The target was a dehydrogenase from Mucilaginibacter.

Target sequence: MKTLKTIILGLVILMSFGAANAKSINPPKEKISVNYAVTTYLNAIAHGKNSGLSEVMDSNVKFTMVRGKSMLTYNKDQVLEIFKGSENIEQDCETTVSTSESAPDLTVAKVEMKYKEFTRINYLTLANTVDGWKITSIYSVFK

Starting minibinder: VDYLKLAREILETNKTKEEKREDFKKLYDEIKNDPGLSEPAKTVILAFIDYAIEEMLGMKIDD

Modelled complex:
């Protein structure tokens, strides 16, 4: 039941561009949507498919994760290194995504990864920038 | 290398807690010495496995 929604979401993203007039010489570049940014993140963290990950993250993105009693904090380049380490590695979990529109230019997304005996939750904060919606923070926790 | 899968396999074996501790020590050494992983990647993988073994076994490896 979970996989059908995930497959449909992926297919819809692939259909995102194509209808330009032959006479239109300079179509505006499409701005990044919330759905595209969150799905791009989901594909990276759950499926090891990192295409587009750099583009959906703000240059000043902050990734936070707890290890024991320590707080791990990483910048964009380090986040890309983390995801490179899991490239093409499929996670054995069920995923769910929910979004909450906190303000016109601020969205919070929750990406849950339910493993057999515990859950990894990723809270994404997204801001609407001149280049579209960008992930500005990632907070990863376990439950 | 899918270290999270390897950790899950250790967790699911019918071994004693101390035998699993030795298996996890070997897994941790393998992760720490993996030349294909950056230091941030190693740390995040270890943080995930740390949580899993503490949650499921009440065990810590870094000692």
């Amino acid at each position: 039941m979970k996989t059908l929604k995930t497959i449909i979401l992926g297919l819809v993203i692939l259909m995102s561009f194509g209808a330009a007039n032959a006479k239109s010489i300079n179509p505006p570049k499409e701005k990044i949507s919330v759905n595209y940014a969150v799905t791009t993140y989901l594909n990276a963290i759950a499926h090891g498919k990192n295409s587009g990950l750099s583009e959906v993250m703000d240059s000043n993105v902050k990734f936070t994760m707890v290890r024991g009693k320590s707080m791990l904090t990483y910048n964009k380049d380090q986040v890309l290194e983390i995801f490179k380490g899991s490239e093409n590695i499929e996670q054995d979990c069920e995923t769910t995504v929910s979004t909450s529109e906190s303000a016109p230019d601020l969205t919070v997304a929750k990406v849950e990864m339910k493993y057999k005996e515990f859950t990894r939750i990723n809270y994404l904060t997204l801001a609407n920038t001149v280049d579209g919606w960008k992930i500005t923070s990632i907070y990863s926790v376990f439950k | 290398v899918d270290y999270l899968k390897l950790a899950r396999e250790i967790l699911e074996t019918n071994k004693t807690k101390e035998e699993k501790r030795e298996d996890f020590k070997k897994l941790y050494d393998e992760i720490k010495n993996d030349p294909g992983l950056s230091e941030p990647a190693k740390t995040v993988i270890l943080a995930f496995i740390d949580y899993a073994i503490e949650e499921m076994l009440g065990m810590k490896i870094d000692d």

All structures and binding outcomes here were predicted by computation, and none came from an assay.

Round 1 introduced A41R, L46Y and Y51M into helix 3 of the starting binder, the first reference. Ala41 had grazed target Glu81, Ile82 and Gly85, Leu46 had brushed target Arg67, and Tyr51 had rested on target Phe118 and Phe142. The mutations seemed to diminish predicted affinity sharply and were dropped. The variant could not be placed reliably, leaving the cause open.

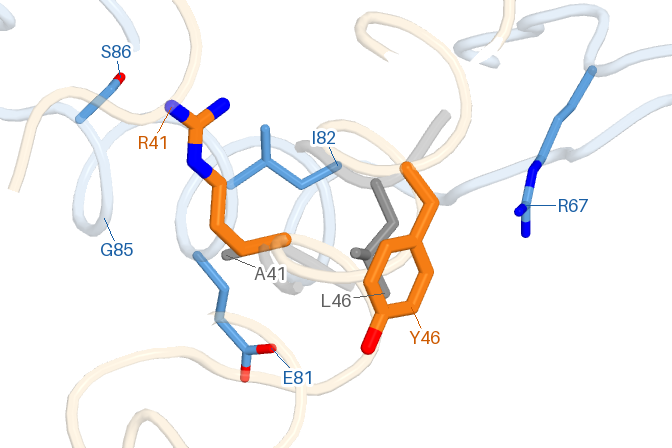
A41R and L46Y near target Arg67, Glu81 and Ile82, with old side chains gray, new ones orange and target residues blue. Throughout, dashed lines are the polar contacts of just the one model drawn; only those that persist from model to model count as bonds in the text.

Round 2 combined L4I in helix 1 with A52M and M56Q in helix 3. Leu4 had skimmed target Gln91, while Ala52 and Met56 had met target Phe118 and Glu117, respectively. The modeled complex suggested tighter binding, and this variant became the reference. Met52 stayed on Phe118, perhaps covering more of the ring than alanine could, though its effect was not isolated. Ile4 made no lasting contact, Gln56 only grazed Glu117, and binder Phe48 left target Arg120.

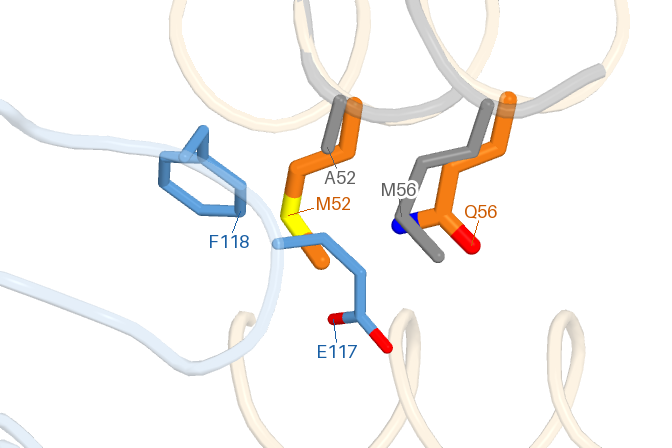
M56Q and A52M beside target Glu117 and Phe118.

Round 3 tried R8N, A47K and F48H. Arg8 had brushed target Asp92 and Tyr115, Ala47 had lain against target Met65 and Arg67, and Phe48 against target Tyr115, Phe118 and Phe142. Predicted affinity fell far below that of the reference, which was kept. No dependable complex emerged, but a lysine beside Arg67 may have added crowding and repulsion.

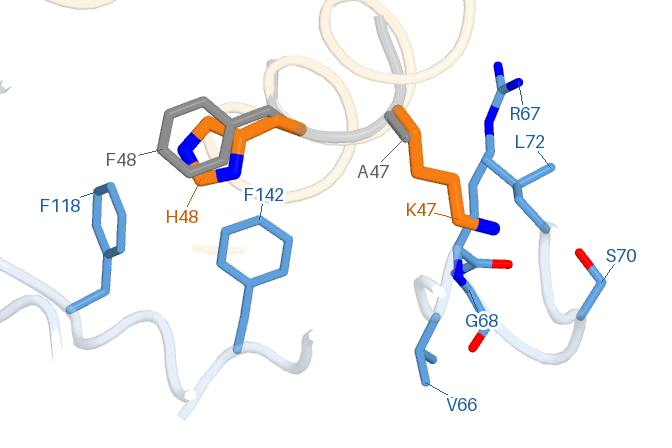
F48H and A47K overlaid on the earlier pose, near target Arg67, Phe118 and Phe142.

Round 4 made E12H, L37Y and D50Y. Glu12 had lightly touched target Lys116, loop residue Leu37 had sat on target Gly85, and Asp50 had formed a salt bridge with target Arg67. The computed interaction lost much of its strength, and the set was discarded. Its geometry was uncertain, though removing the acid that paired with Arg67 was a plausible cost.

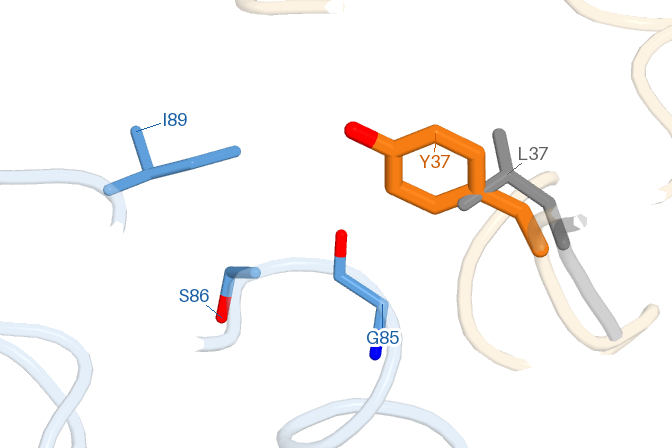
L37Y overlaid on the earlier pose, near target Gly85, Ser86 and Ile89.

Round 5 joined A41R and Y51M with F48Y. Ala41 had bordered target Glu81, Ile82 and Gly85, while Phe48 and Tyr51 had shared target Phe118 and Phe142. The trio appeared to reduce predicted affinity greatly and was not kept. Arg41 lay along target Ile82, Gly85 and Ser86, Met51 retained both rings, and Tyr48 hydrogen-bonded to target Tyr115 and Arg120. However, binder Asp2, Leu37 and Val44 each lost a contact, so added bulk may have unsettled the fit.

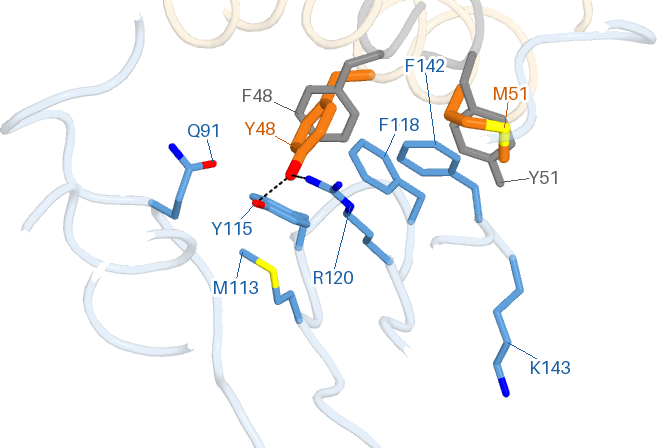
F48Y and Y51M among target Tyr115, Phe118, Arg120 and Phe142.

Round 6 placed S38Y, P40K and V44M around the start of helix 3. Ser38 had touched target Glu81, while Pro40 and Val44 together had covered target Met65, Tyr74, Gln78 and Ile82. Modeling suggested much looser binding, so the reference stood. Without a trustworthy structure, crowding by the three larger side chains remained a guess.

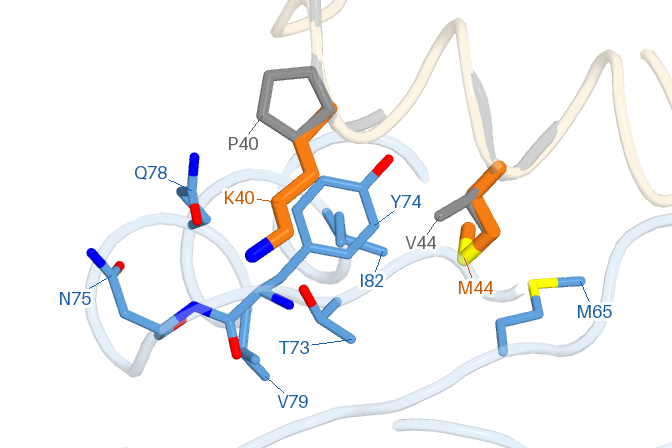
V44M and P40K overlaid on the earlier pose, near target Met65, Tyr74 and Ile82.

Round 7 tested F48Q alone, replacing the ring that had met target Tyr115, Phe118 and Phe142. Predicted affinity rose, and the mutation entered the reference. Gln48 still contacted both phenylalanines and hydrogen-bonded to target Arg120, suggesting that a slim, neutral amide suited this partly polar site. Elsewhere, binder Arg8 gained a salt bridge with target Glu117, although binder Glu12 also neared that acid.

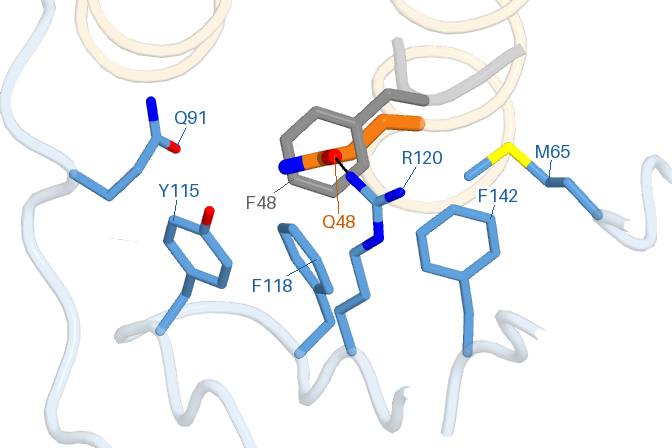
F48Q beside target Phe118, Arg120 and Phe142.

Round 8 made Q48R, exchanging the glutamine bonded to target Arg120. The modeled interaction became far weaker, and Gln48 was retained. Arg48 reached the aromatic cluster and hydrogen-bonded to target Tyr115, but it put a positive charge next to Arg120, the likely penalty.

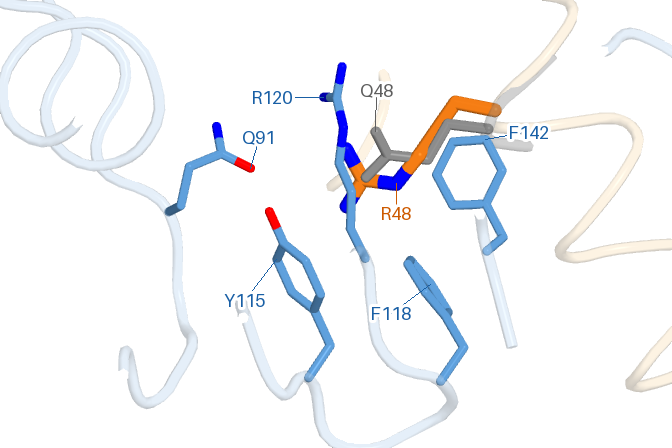
Q48R beside target Tyr115, Phe118 and Arg120.

Round 9 brought in L37H, V44P and A47D. Leu37 had contacted target Gly85, Val44 target Met65 and Ile82, and Ala47 target Arg67. The mutations seemed to cut predicted affinity steeply and were abandoned. No clear binding arrangement was found, and a proline inside helix 3 may have distorted the backbone.

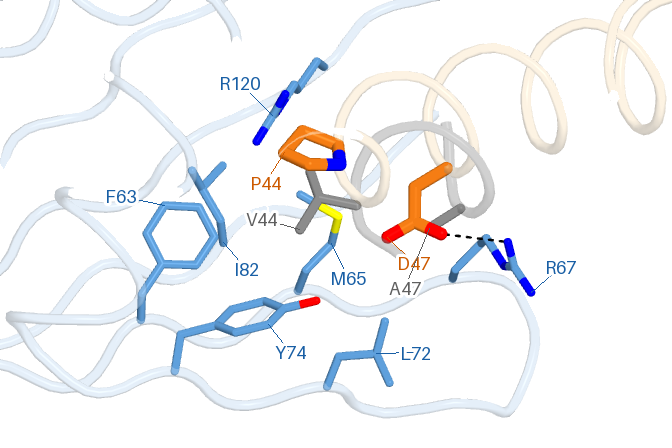
V44P and A47D near target Met65, Arg67 and Ile82.

Round 10 put T43N, I45K and E55K into helix 3. Thr43 had leaned on target Leu72, whereas Ile45 and Glu55 had lacked stable partners. The modeled complex indicated tighter binding, and all three joined the reference. Asn43 kept Leu72 and hydrogen-bonded to target Tyr74. Lys45 bonded to target Ser86 and the Gly85 backbone, and Lys55 to the backbone of target Lys143. Binder Gln48 also gained a bond to target Tyr115. These polar links along the helix probably helped, but no single mutation could be credited.

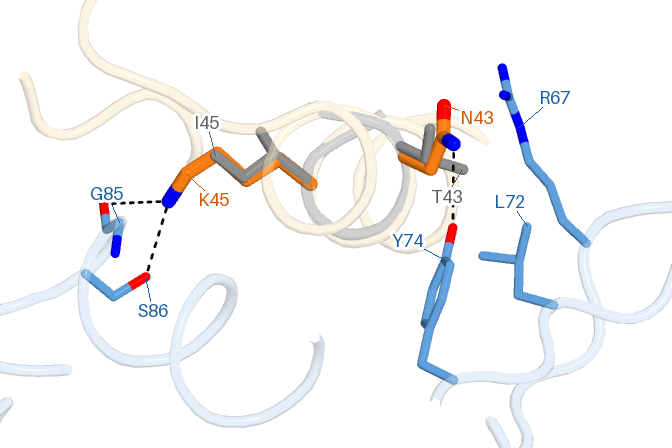
T43N and I45K near target Leu72, Tyr74, Gly85 and Ser86.

Round 11 tried K45R, L46R and Q48K. Lys45 had bonded to target Gly85 and Ser86, Leu46 had rested on target Arg67, and Gln48 had bonded to target Tyr115 and Arg120. Expected affinity dropped sharply, leaving the reference unchanged. Arg45 kept only the Gly85 bond, Arg46 approached Arg67, and Lys48 sat near Arg120 without either former bond. Repulsion between like charges was a likely contributor.

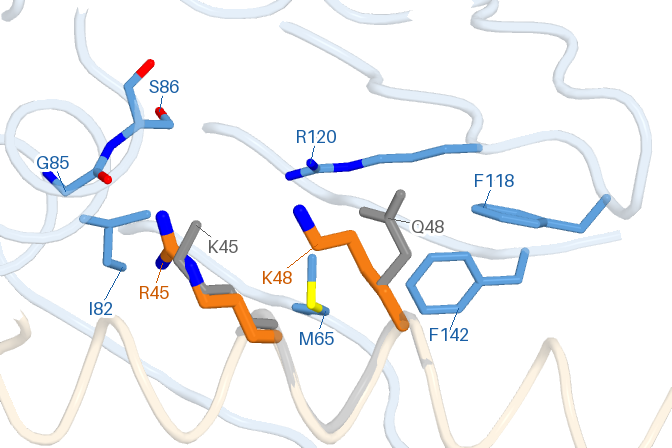
Q48K and K45R near target Gly85, Ser86 and Arg120.

Round 12 made L11I in helix 1, where Leu11 had just reached target Glu117. The predicted interaction roughly kept its strength, and the mutation was not adopted. Ile11 had no persistent partner, and binder Arg8 lost its salt bridge to Glu117, which suggested that this bridge mattered little.

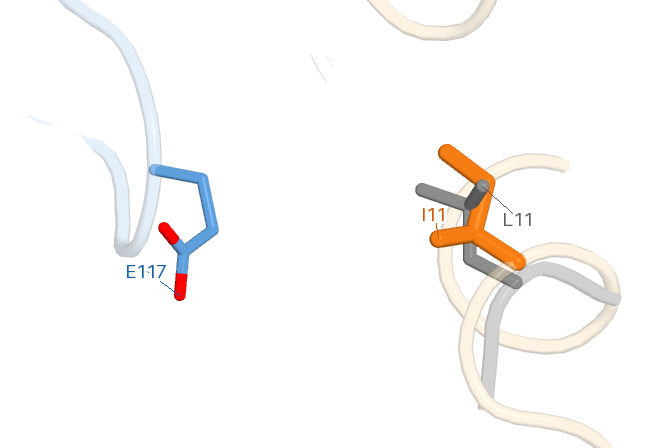
L11I near target Glu117.

Round 13 combined D2M, E12M and V44R. Asp2 had touched target Ile89, Glu12 had paired with target Lys116, and Val44 had nestled among target Phe63, Met65 and Ile82. The set appeared to lower predicted affinity severely and was rejected. No reliable placement resulted, possibly because a long, charged arginine fitted poorly in valine's hydrophobic site.

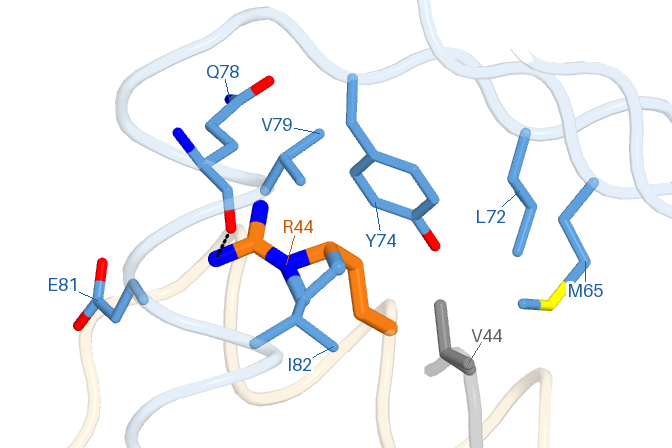
V44R near target Met65, Tyr74 and Ile82.

Round 14 tested A41S, where alanine had grazed target Glu81, Ile82 and Gly85. The model suggested essentially unchanged binding, and Ala41 stayed. Serine made the same faint contacts, its hydroxyl apparently adding nothing useful.

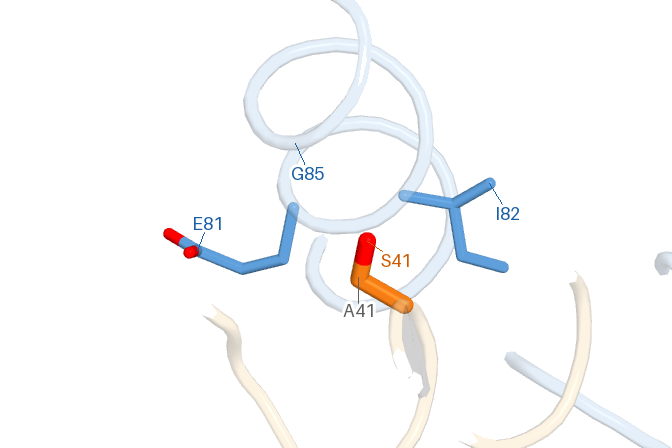
A41S beside target Glu81, Ile82 and Gly85.

Round 15 introduced L11F, P40Y and K45Q. Leu11 had skimmed target Glu117, Pro40 had covered target Tyr74, Gln78 and Ile82, and Lys45 had bonded to target Gly85 and Ser86. Predicted affinity stayed about level, and the reference was retained. Phe11 and Tyr40 kept those partners, while Gln45 lost both bonds. New contacts from binder Ile4 to target Tyr115 and Phe118 may have offset this and binder Gln48's loss of those two rings.

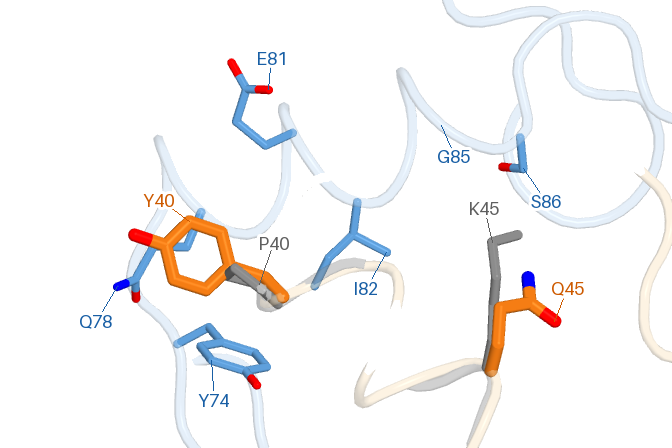
P40Y and K45Q near target Tyr74, Gln78, Gly85 and Ser86.

Round 16 made V1M, L46R and K55R. Val1 had brushed target Ile89, Leu46 had lain on target Arg67, and Lys55 had held target Lys143. The computed interaction weakened greatly, and none was carried forward. Met1 found no steady partner, and Arg46 again faced the like charge of Arg67. Arg55 bonded instead to target Ser86 and the backbone of target Ile45, suggesting that the binder had shifted.

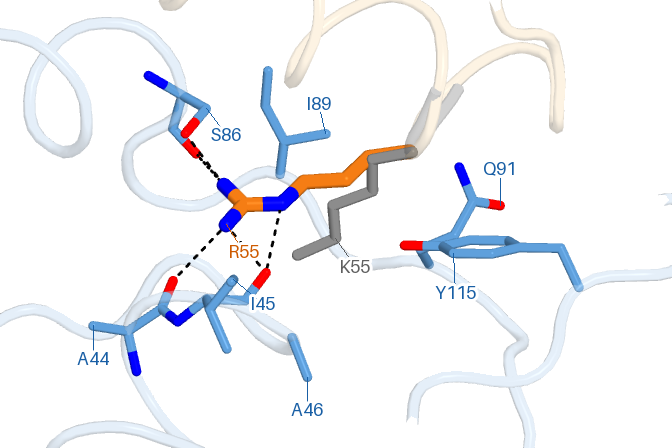
K55R near target Ile45, Ser86 and Ile89, with the old binder overlaid on the new pose.

Round 17 tested D62V in the binder's tail, where Asp62 had formed a salt bridge with target Arg67. The mutation seemed to leave predicted affinity intact and was not taken up. Val62 made no lasting contact, and binder Gln48 lost its bond to target Tyr115, so both links looked dispensable.

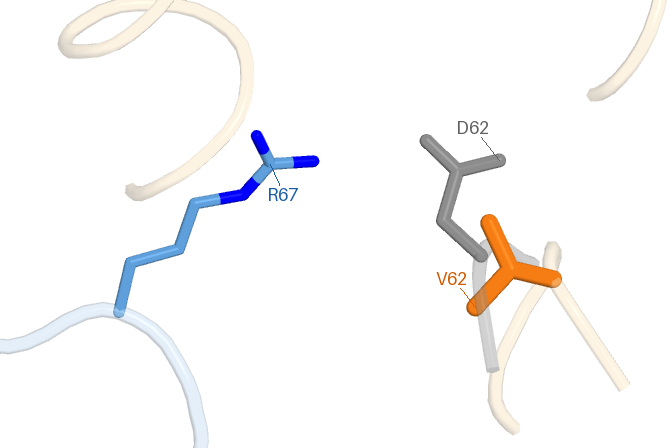
D62V near target Arg67.

Round 18 combined P40F, V44M and D50W. Pro40 and Val44 had covered the patch around target Ile82, and Asp50 had paired with target Arg67. Modeling pointed to far looser binding, and the reference stood. The complex was poorly defined, though crowding at binder position 44 or removal of the salt bridge could have contributed.

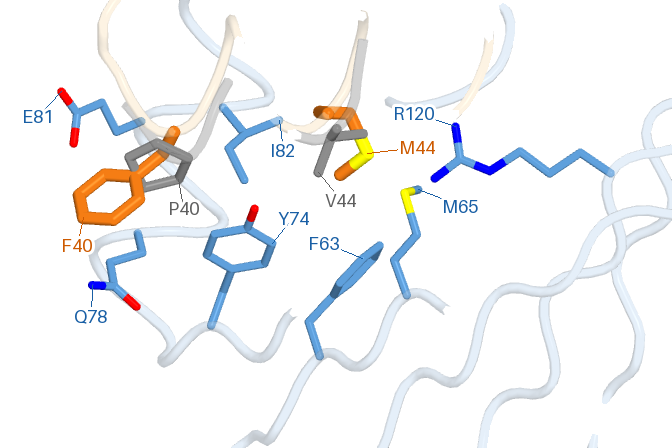
P40F and V44M near target Phe63, Met65, Tyr74 and Ile82.

The best design came from round 10 and carried L4I, T43N, I45K, F48Q, A52M, E55K and M56Q. It was predicted to bind far better than the start.

Final sequence: VDYIKLAREILETNKTKEEKREDFKKLYDEIKNDPGLSEPAKNVKLAQIDYMIEKQLGMKIDD

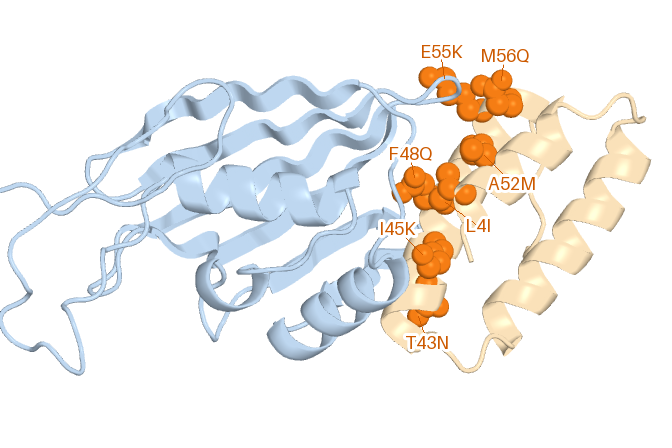
The final complex, with the target pale blue, the binder pale orange and side chains changed from the start as orange spheres.

Overall, the predictions favored an interface carried by binder helix 3. The clearest preference was for neutral, polar Gln48, bonded to target Arg120 beside target Phe118 and Phe142, with binder Tyr51 and Met52 supplying hydrophobic cover. On the weaker evidence of grouped mutations, they favored compact Val44 and Ala47 against target Met65, acidic Asp50 opposite target Arg67, and hydrogen-bonding side chains at binder positions 43, 45 and 55. Binder positions 11, 40, 41, 45 and 62 tolerated some change. The predictions argued against positive charge at binder position 48 and, less certainly, against positive charge at 46 or 47 and a long side chain or proline at 44.